Side-chain swaps in a nanobody against a Pseudomonas tail fiber assembly protein

The target was a tail fiber assembly protein from Pseudomonas, or possibly one domain of it. Its site was mostly helical, with aromatic and aliphatic side chains set among glutamines and charged residues.

Target sequence: MYKLTENPDAVIRLDDGSSIPRGHRWWDDYEAWLAGGNTPEPAFTDEELAAKAAAEAAAIESAWRDGEMQVAQQNVTAIDFGDESVPGTAAEWKAYWLELRAWKEGAEGWPDSAHRAARPA

Starting nanobody: QVQLVESGGGLVQAGGSLRLSCTASGRTFDDYIIAWFRQAPGKEREFLATVFWSTGNTYYMDSVKGRFTISRDKGKNTVYLQMDSLKPEDTAVYYCTARDFVYSEDEYWGQGTQVTVSS

Structure prediction before any mutation:
């Protein structure tokens, strides 16, 4: 019984946990086992792949949120000190900042980027 | 209620450095903006820089950008202003302020600390 790894030139023999590289004498046993019509276990289960994808998406959304919260803070300060080049009002940027702060695990649609708050126009 | 106490002012030669401290007591600052202002004799108060307490995000006026650095230490409940490459024009009373970013119009001020830069 064998399991695939991320390395296409290595498999794990499940009986004893041995990592078997292509070119090792035990690789011939693995190929014979395949020729017998057997299928190795995948390197990752569907649950492991889904968890990995969710963690990656959450990391992206956290980084985007933190950057946008910094932008909102800076824009409120700029507006308060009379910078007319910044769109919107201080109140609108504060509301955006509050929406961003709530954008975390547990929020509706997290971590789907389609559910991101939008900047003031 | 928040009480602010500035320290670290003094006399320094042009080109020198000082680090000002602003220590707060009272309730937490979680959503507060902490700012430094200064006021030279006969002039209006001038905004210098802010730090957002929870994240450490900063904003600087162009007049001090590159020379002054605002920072905070949450463990000491303290905000700092590191002032480098000081000029006689930086002579002023320096104030720290605190206000809630979102909800409060309350603005707390320290009593100020004198900085004098000699030529």
């Amino acid at each position: 019984m064998y399991k695939l790894t991320e390395n296409p030139d290595a498999v794990i023999r499940l009986d004893d946990g041995s990592s078997i590289p292509r070119g090792h004498r035990w690789w011939d046993d693995y190929e014979a086992w395949l020729a017998g019509g057997n299928t190795p276990e995948p390197a990752f289960t569907d649950e492991e792949l889904a968890a990995k994808a969710a963690a990656e998406a959450a990391a992206i959304e956290s980084a985007w949120r933190d950057g946008e919260m910094q932008v909102a803070q800076q824009n409120v300060t700029a507006i308060d000190f009379g910078d007319e080049s910044v769109p919107g009002t201080a109140a609108e940027w504060k509301a955006y900042w509050l929406e961003l702060r709530a954008w975390k695990e547990g929020a509706e649609g997290w971590p789907d980027s389609a559910h991101r708050a939008a900047r003031p126009a | 209620q928040v009480q602010l106490v500035e320290s670290g002012g003094g006399l320094v030669q042009a080109g020198g450095s000082l680090r000002l401290s602003c220590t707060a007591s009272g309730r937490t600052f979680d959503d507060y903006i902490i700012a430094w202002f200064r006021q030279a004799p006969g002039k209006e108060r001038e905004f210098l820089a802010t730090v957002f307490w929870s994240t450490g995000n900063t904003y600087y006026m162009d007049s001090v950008k590159g020379r002054f650095t605002i920072s905070r230490d949450k463990g000491k409940n303290t905000v700092y202003l590191q002032m480098d490459s000081l000029k006689p024009e930086d002579t002023a009373v320096y104030y720290c302020t605190a206000r809630d970013f979102v909800y409060s119009e309350d603005e707390y001020w320290g009593q100020g600390t004198q900085v004098t830069v000699s030529s």

Any effect on binding described here was predicted by computer rather than measured, as was every structure. Numbering is sequential along each chain and follows no antibody scheme.

At the start, the binder's framework residues F37 and F47 rested against target F81, and its CDR2 loop lay along target Q70, Q73, T77 and A78. CDR3 covered target V76, W97 and L98, while salt bridges joined binder D31 to target R101 and binder R99 to target D80. Each design was made from, and compared with, the best so far, called the baseline.

1. The swap F101Y, in CDR3, was predicted to impair binding. The phenylalanine had nestled against target Q73, V76 and W97, and with tyrosine the binder could not be placed reliably. The added hydroxyl may have been costly to bury there.

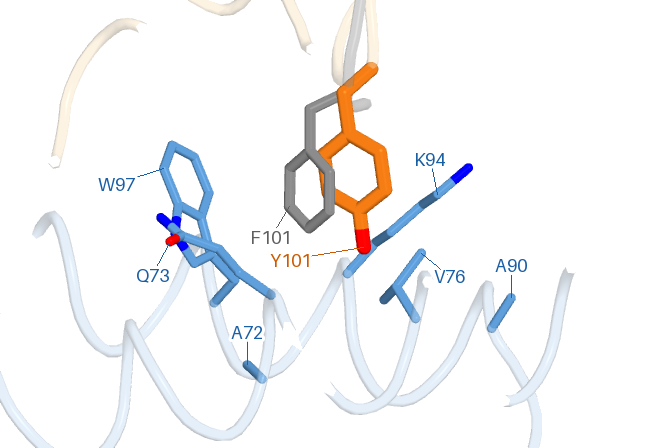
F101Y laid onto the earlier pose near target Q73, V76 and W97, with the old side chain gray, the new one orange and target residues blue. Only one of the repeated predictions is pictured each time, with dashes for its possible hydrogen bonds; the text follows the consensus of the predictions, so the two can differ.

2. With F52Y and Y59N, both in CDR2, predicted affinity was lower. Binder F52 had touched target Q73 and W97, and binder Y59 had covered target T77 and A78. No dependable arrangement emerged, and either making one ring more polar or removing the other could have been responsible.

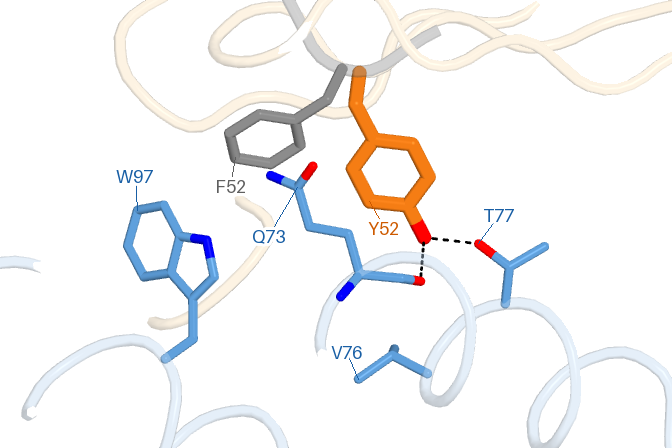
F52Y beside target Q73, V76, T77 and W97.

3. Pairing I34M in CDR1 with V102L in CDR3 was favored by the calculation. Position 34 made no consistent target contact before or after. Leucine kept valine's contacts with target W97 and L98 and also reached K94, while the backbone of binder T58 gained a hydrogen bond to target Q74. Binder R99 also no longer sat near the like-charged target K94. The longer leucine plausibly helped, though this design did not separate the swaps. Both entered the baseline.

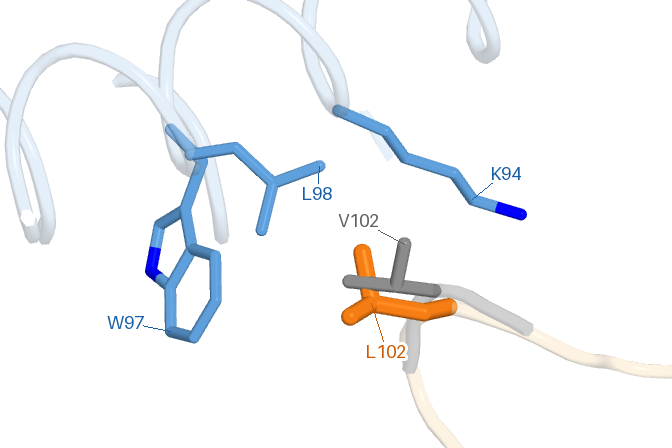
V102L with target K94, W97 and L98.

4. N57D in CDR2, together with D106Y in CDR3, was expected to reduce affinity. Binder N57 had leaned on target Q70 and hydrogen-bonded to Q73, whereas binder D106 had no regular partner. The new complex was too uncertain to interpret, but trading an amide for a charged group that cannot donate hydrogen bonds might have suited those glutamines poorly.

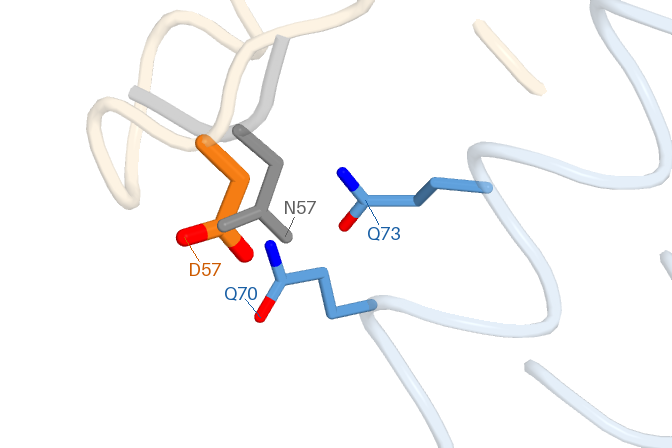
N57D near target Q70 and Q73.

5. The design combining Y59H and L102Y was strongly disfavored by the calculation. Binder Y59 had lain across target Q74, T77 and A78, and binder L102 against target K94, W97 and L98. With a smaller, more polar ring at one position and a bulky ring at the other, the binder found no convincing placement.

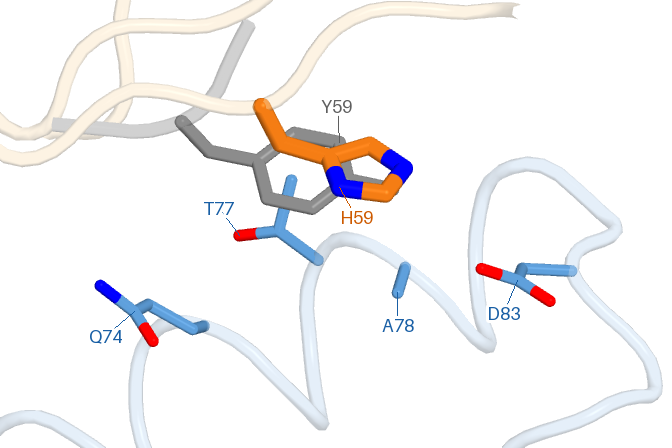
Y59H with target Q74, T77, A78 and D83.

6. L102D alone was predicted to diminish binding sharply. Leucine had covered target K94, W97 and L98, and the aspartate design yielded no trustworthy structure. Even with a lysine nearby, this patch apparently needed hydrocarbon more than a short acid that is costly to strip of water.

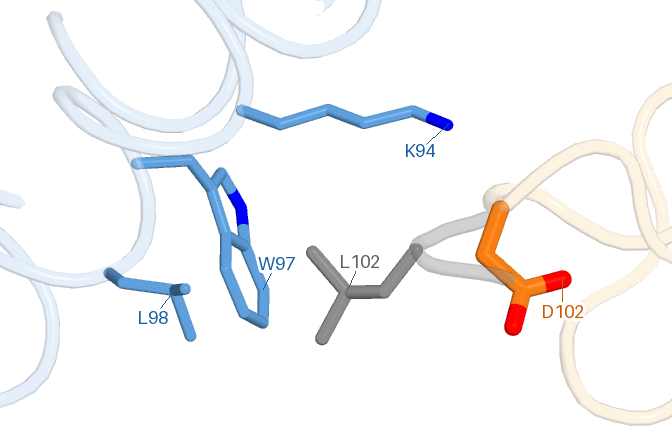
L102D beside target K94, W97 and L98.

7. The CDR2 swap T55L left predicted affinity about the same. Threonine had grazed target Q73, and leucine only skimmed Q70 and Q73. At this edge of the interface, a larger nonpolar side chain probably had little to bury. The baseline kept threonine.

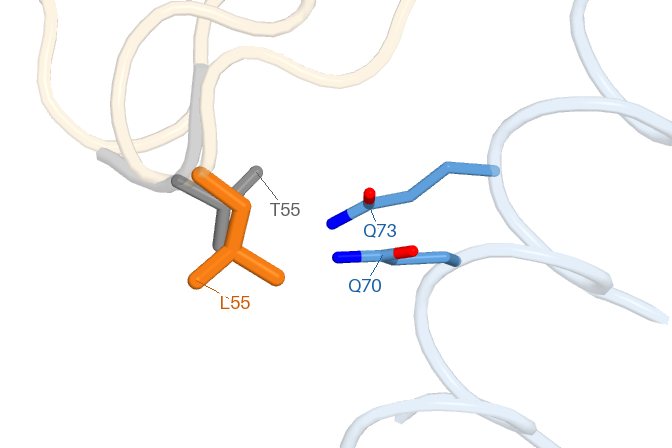
T55L near target Q70 and Q73.

8. Two CDR3 swaps, Y103A and D106Y, were predicted to improve binding. Neither old residue had engaged the target steadily. Now the backbone of A103 hydrogen-bonded to target K94, and Y106 brushed target F81. Another backbone bond to that lysine shifted from binder F101 to L102, and binder N57 gained contact with target Q74. The loop seemed to have settled better around the lysine, although neither swap could take sole credit. Both were carried forward.

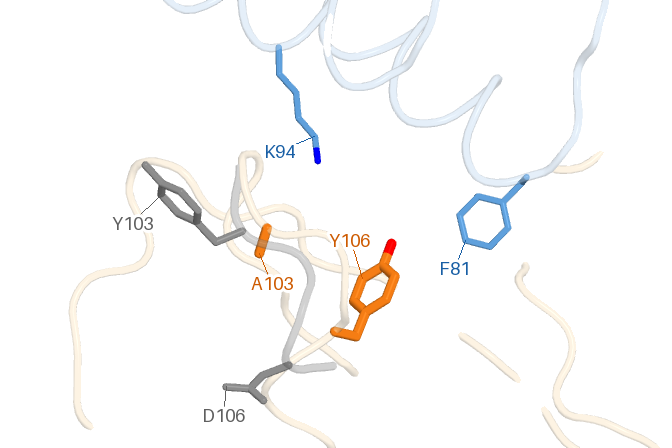
Y103A and D106Y with target F81 and K94.

9. Predicted affinity was lower after D31T, in CDR1. Threonine rested against target W97 but gave up the salt bridge to target R101. Hydrogen bonds from binder T55 to target Q73, and from binder N57 to target Q70 and Q74, also disappeared. The charge pair may have helped hold the neighboring loop in place.

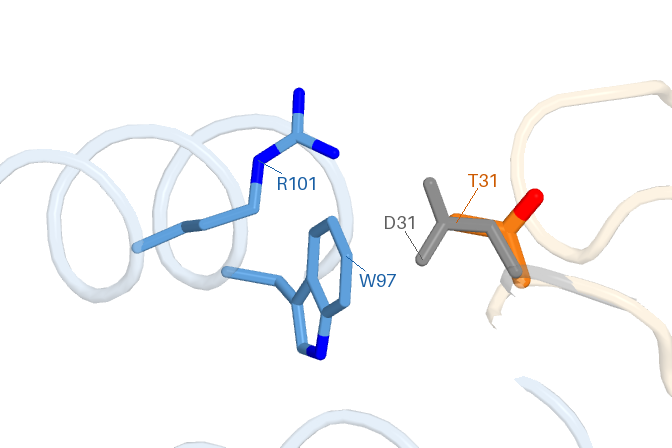
D31T beside target W97 and R101.

10. R99K, in CDR3, was expected to enhance affinity, and it joined the baseline. Arginine had formed a salt bridge with target D80, whereas lysine lost that bridge and sat near the positive charge of target K94. Both changes would ordinarily look unfavorable, so the contacts did not explain the gain.

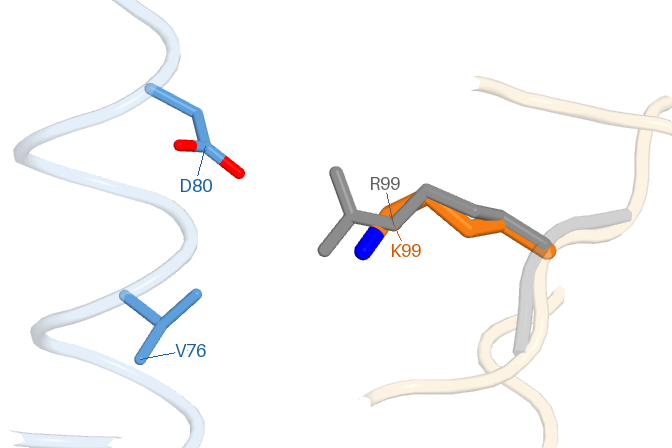
R99K with target V76 and D80.

11. D31G combined with F101Y was predicted to impair binding severely. Binder D31 had touched target W97 and paired with R101, while binder F101 had sat among target Q73, V76, K94 and W97. No reliable complex was obtained. The result agreed with the earlier setbacks from removing that acid and from adding that hydroxyl.

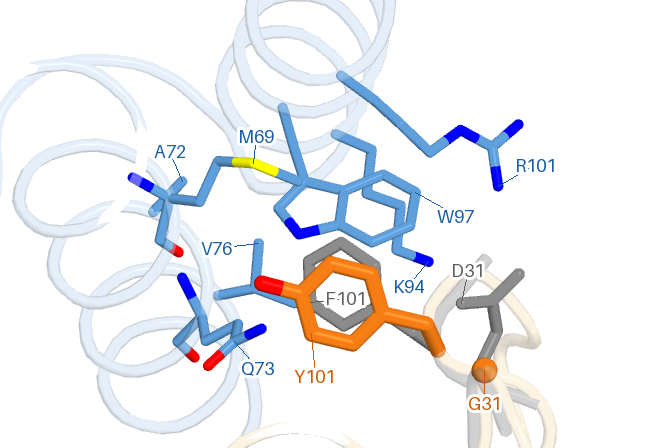
F101Y and D31G laid onto the earlier pose, near target Q73, V76, K94, W97 and R101.

12. With L102V, which restored the original residue, predicted affinity was much lower. Valine retained the backbone hydrogen bond to target K94 and still touched K94, W97 and L98, so its partners were unchanged. Presumably the shorter side chain filled the space less well. This single swap showed that leucine mattered to the prediction in this baseline.

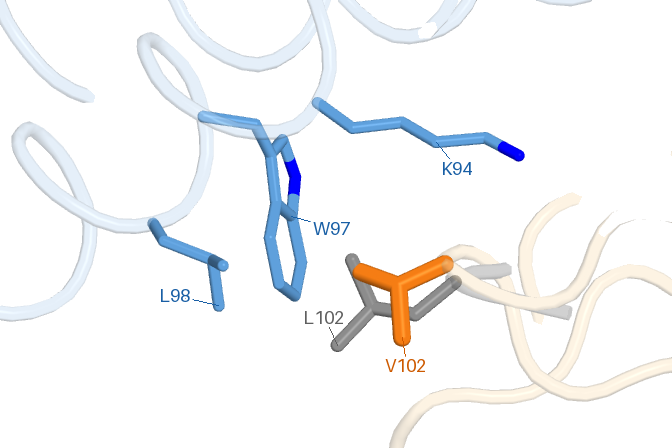
L102V against target K94, W97 and L98.

13. The calculation heavily disfavored T55S with F101R. Binder T55 had only skirted target Q70 and Q73, but binder F101 had been lodged against target Q73, V76, K94 and W97. The new placement was uncertain. Arginine was the likelier cause, since it would bring positive charge to a largely nonpolar spot beside a lysine.

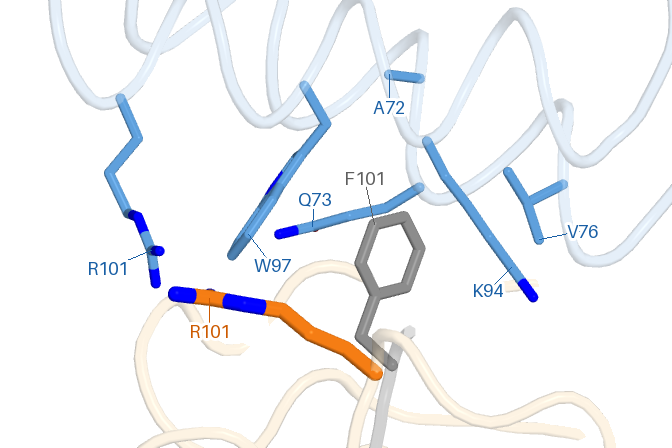
F101R laid onto the earlier pose, among target Q73, V76, K94, W97 and R101.

14. L102F and A103Y together were expected to reduce affinity greatly. Phenylalanine kept leucine's partners, but position 103 lost its backbone hydrogen bond to target K94, leaving only a glancing contact. Closer contact between binder Y106 and target F81 did not compensate. Two adjacent new rings may have crowded the loop, though their effects were not separated.

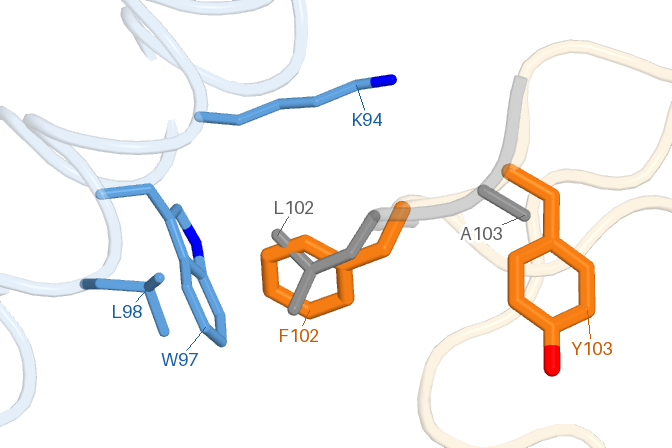
L102F and A103Y with target K94, W97 and L98.

15. The CDR2 pair T55Q and Y59M was predicted to diminish binding. Position 55 remained peripheral, while methionine kept tyrosine's contacts with target T77 and A78 but not Q74. Binder N57 lost hydrogen bonds to target Q70 and Q74, and binder T58 lost its own to Q74, suggesting that the loop's polar network had loosened.

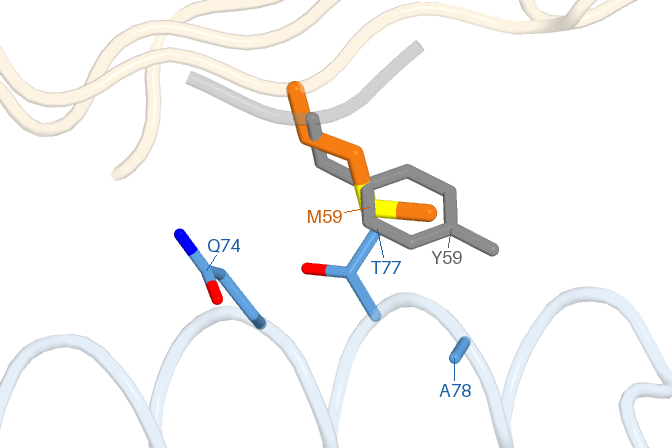
Y59M beside target Q74, T77 and A78.

16. I33L, in CDR1, was predicted to boost binding and became part of the baseline. Both isomers made only faint contact with target T77. Elsewhere, binder Y106 settled against target F81, and binder F52 lost contact with target W97. The different branching may have subtly repositioned the loops, but the direct contacts offered no explanation.

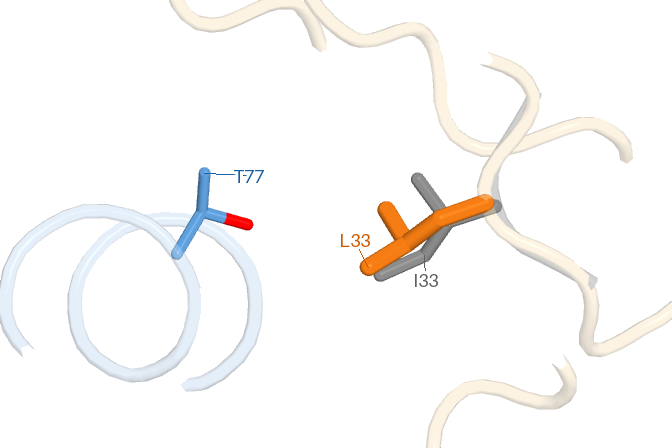
I33L near target T77.

17. After Y59I, predicted affinity was far lower. Tyrosine had covered target T77 and A78, whereas isoleucine met Q74 and T77. Hydrogen bonds from binder N57 to target Q70 and from binder T58 to target Q74 were lost, as was the packing of binder Y106 against target F81. Binder K99 gained a salt bridge to target D80, but a branched side chain seemed a poor substitute for the flat ring.

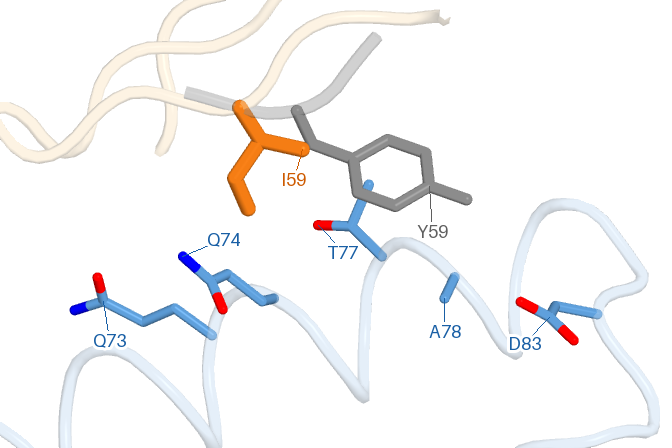
Y59I with target Q73, Q74, T77, A78 and D83.

18. F101L was strongly disfavored by the calculation. The ring had contacted target Q73, V76, K94 and W97, and leucine left the binder without a credible position. Being nonpolar was apparently insufficient here, where phenylalanine's size and flat face probably mattered too.

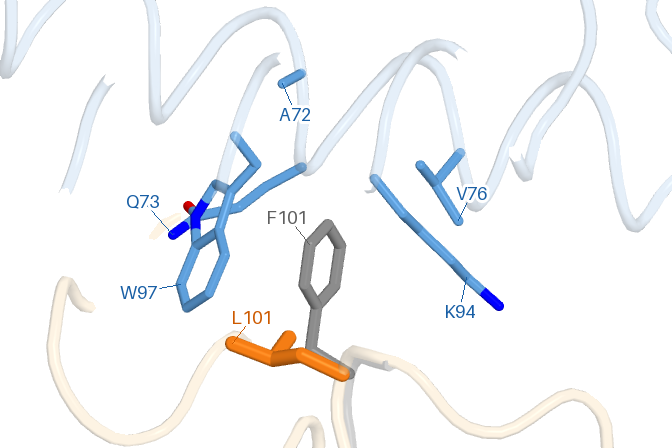
F101L laid onto the earlier pose, beside target Q73, V76, K94 and W97.

19. A103T was expected to reduce affinity. The backbone hydrogen bond to target K94 survived, and binder K99 gained a salt bridge to target D80. However, binder D31 lost its packing against target W97, as did binder Y106 against target F81. The larger, branched residue may have nudged the loop out of place.

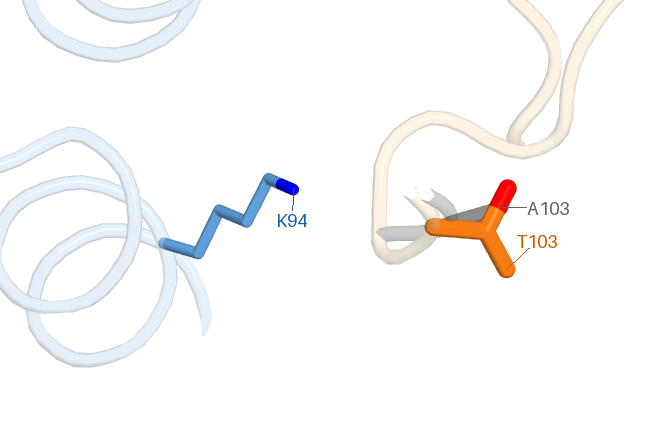
A103T near target K94.

The best design overall was design 16, which carried I33L, I34M, R99K, V102L, Y103A and D106Y. Its predicted affinity was far higher than that of the starting nanobody, and its interface was modelled with moderate confidence.

Final nanobody: QVQLVESGGGLVQAGGSLRLSCTASGRTFDDYLMAWFRQAPGKEREFLATVFWSTGNTYYMDSVKGRFTISRDKGKNTVYLQMDSLKPEDTAVYYCTAKDFLASEYEYWGQGTQVTVSS

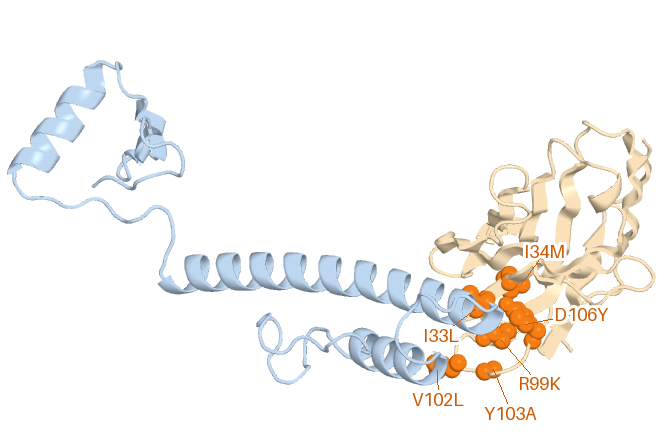
The whole final complex, with the target pale blue, the binder pale orange and side chains that differ from the start as orange spheres.

What, then, did this target want from a binder? The predictions favored a closely fitted, nonpolar CDR3 over target V76, K94, W97 and L98. That meant phenylalanine at binder position 101, leucine at 102 and a small alanine at 103, with the backbone of the last two hydrogen-bonding to target K94. Nearby, they favored aspartate at binder position 31, opposite target R101.

Along the glutamine-rich helix, the favored design kept binder Y59 over target T77 and A78, while binder T55, N57 and the T58 backbone supplied hydrogen bonds to target Q70, Q73 and Q74. The binder's aromatic F37, F47 and Y106 gathered around target F81, though the two framework residues were never varied. Lysine at binder position 99 and leucine at 33 were also preferred, for reasons the contacts left unclear.

The predictions argued against a hydroxyl, a charge or a smaller side chain at binder position 101, an acid or a shorter branch at 102, extra bulk at 103, and replacing D31 or Y59. Designs with rings at 102 also fared poorly, though always alongside another swap, and a salt bridge to target D80 appeared dispensable. At the center of this site, even chemically conservative swaps carried large predicted costs, which suggested that shape counted alongside chemistry.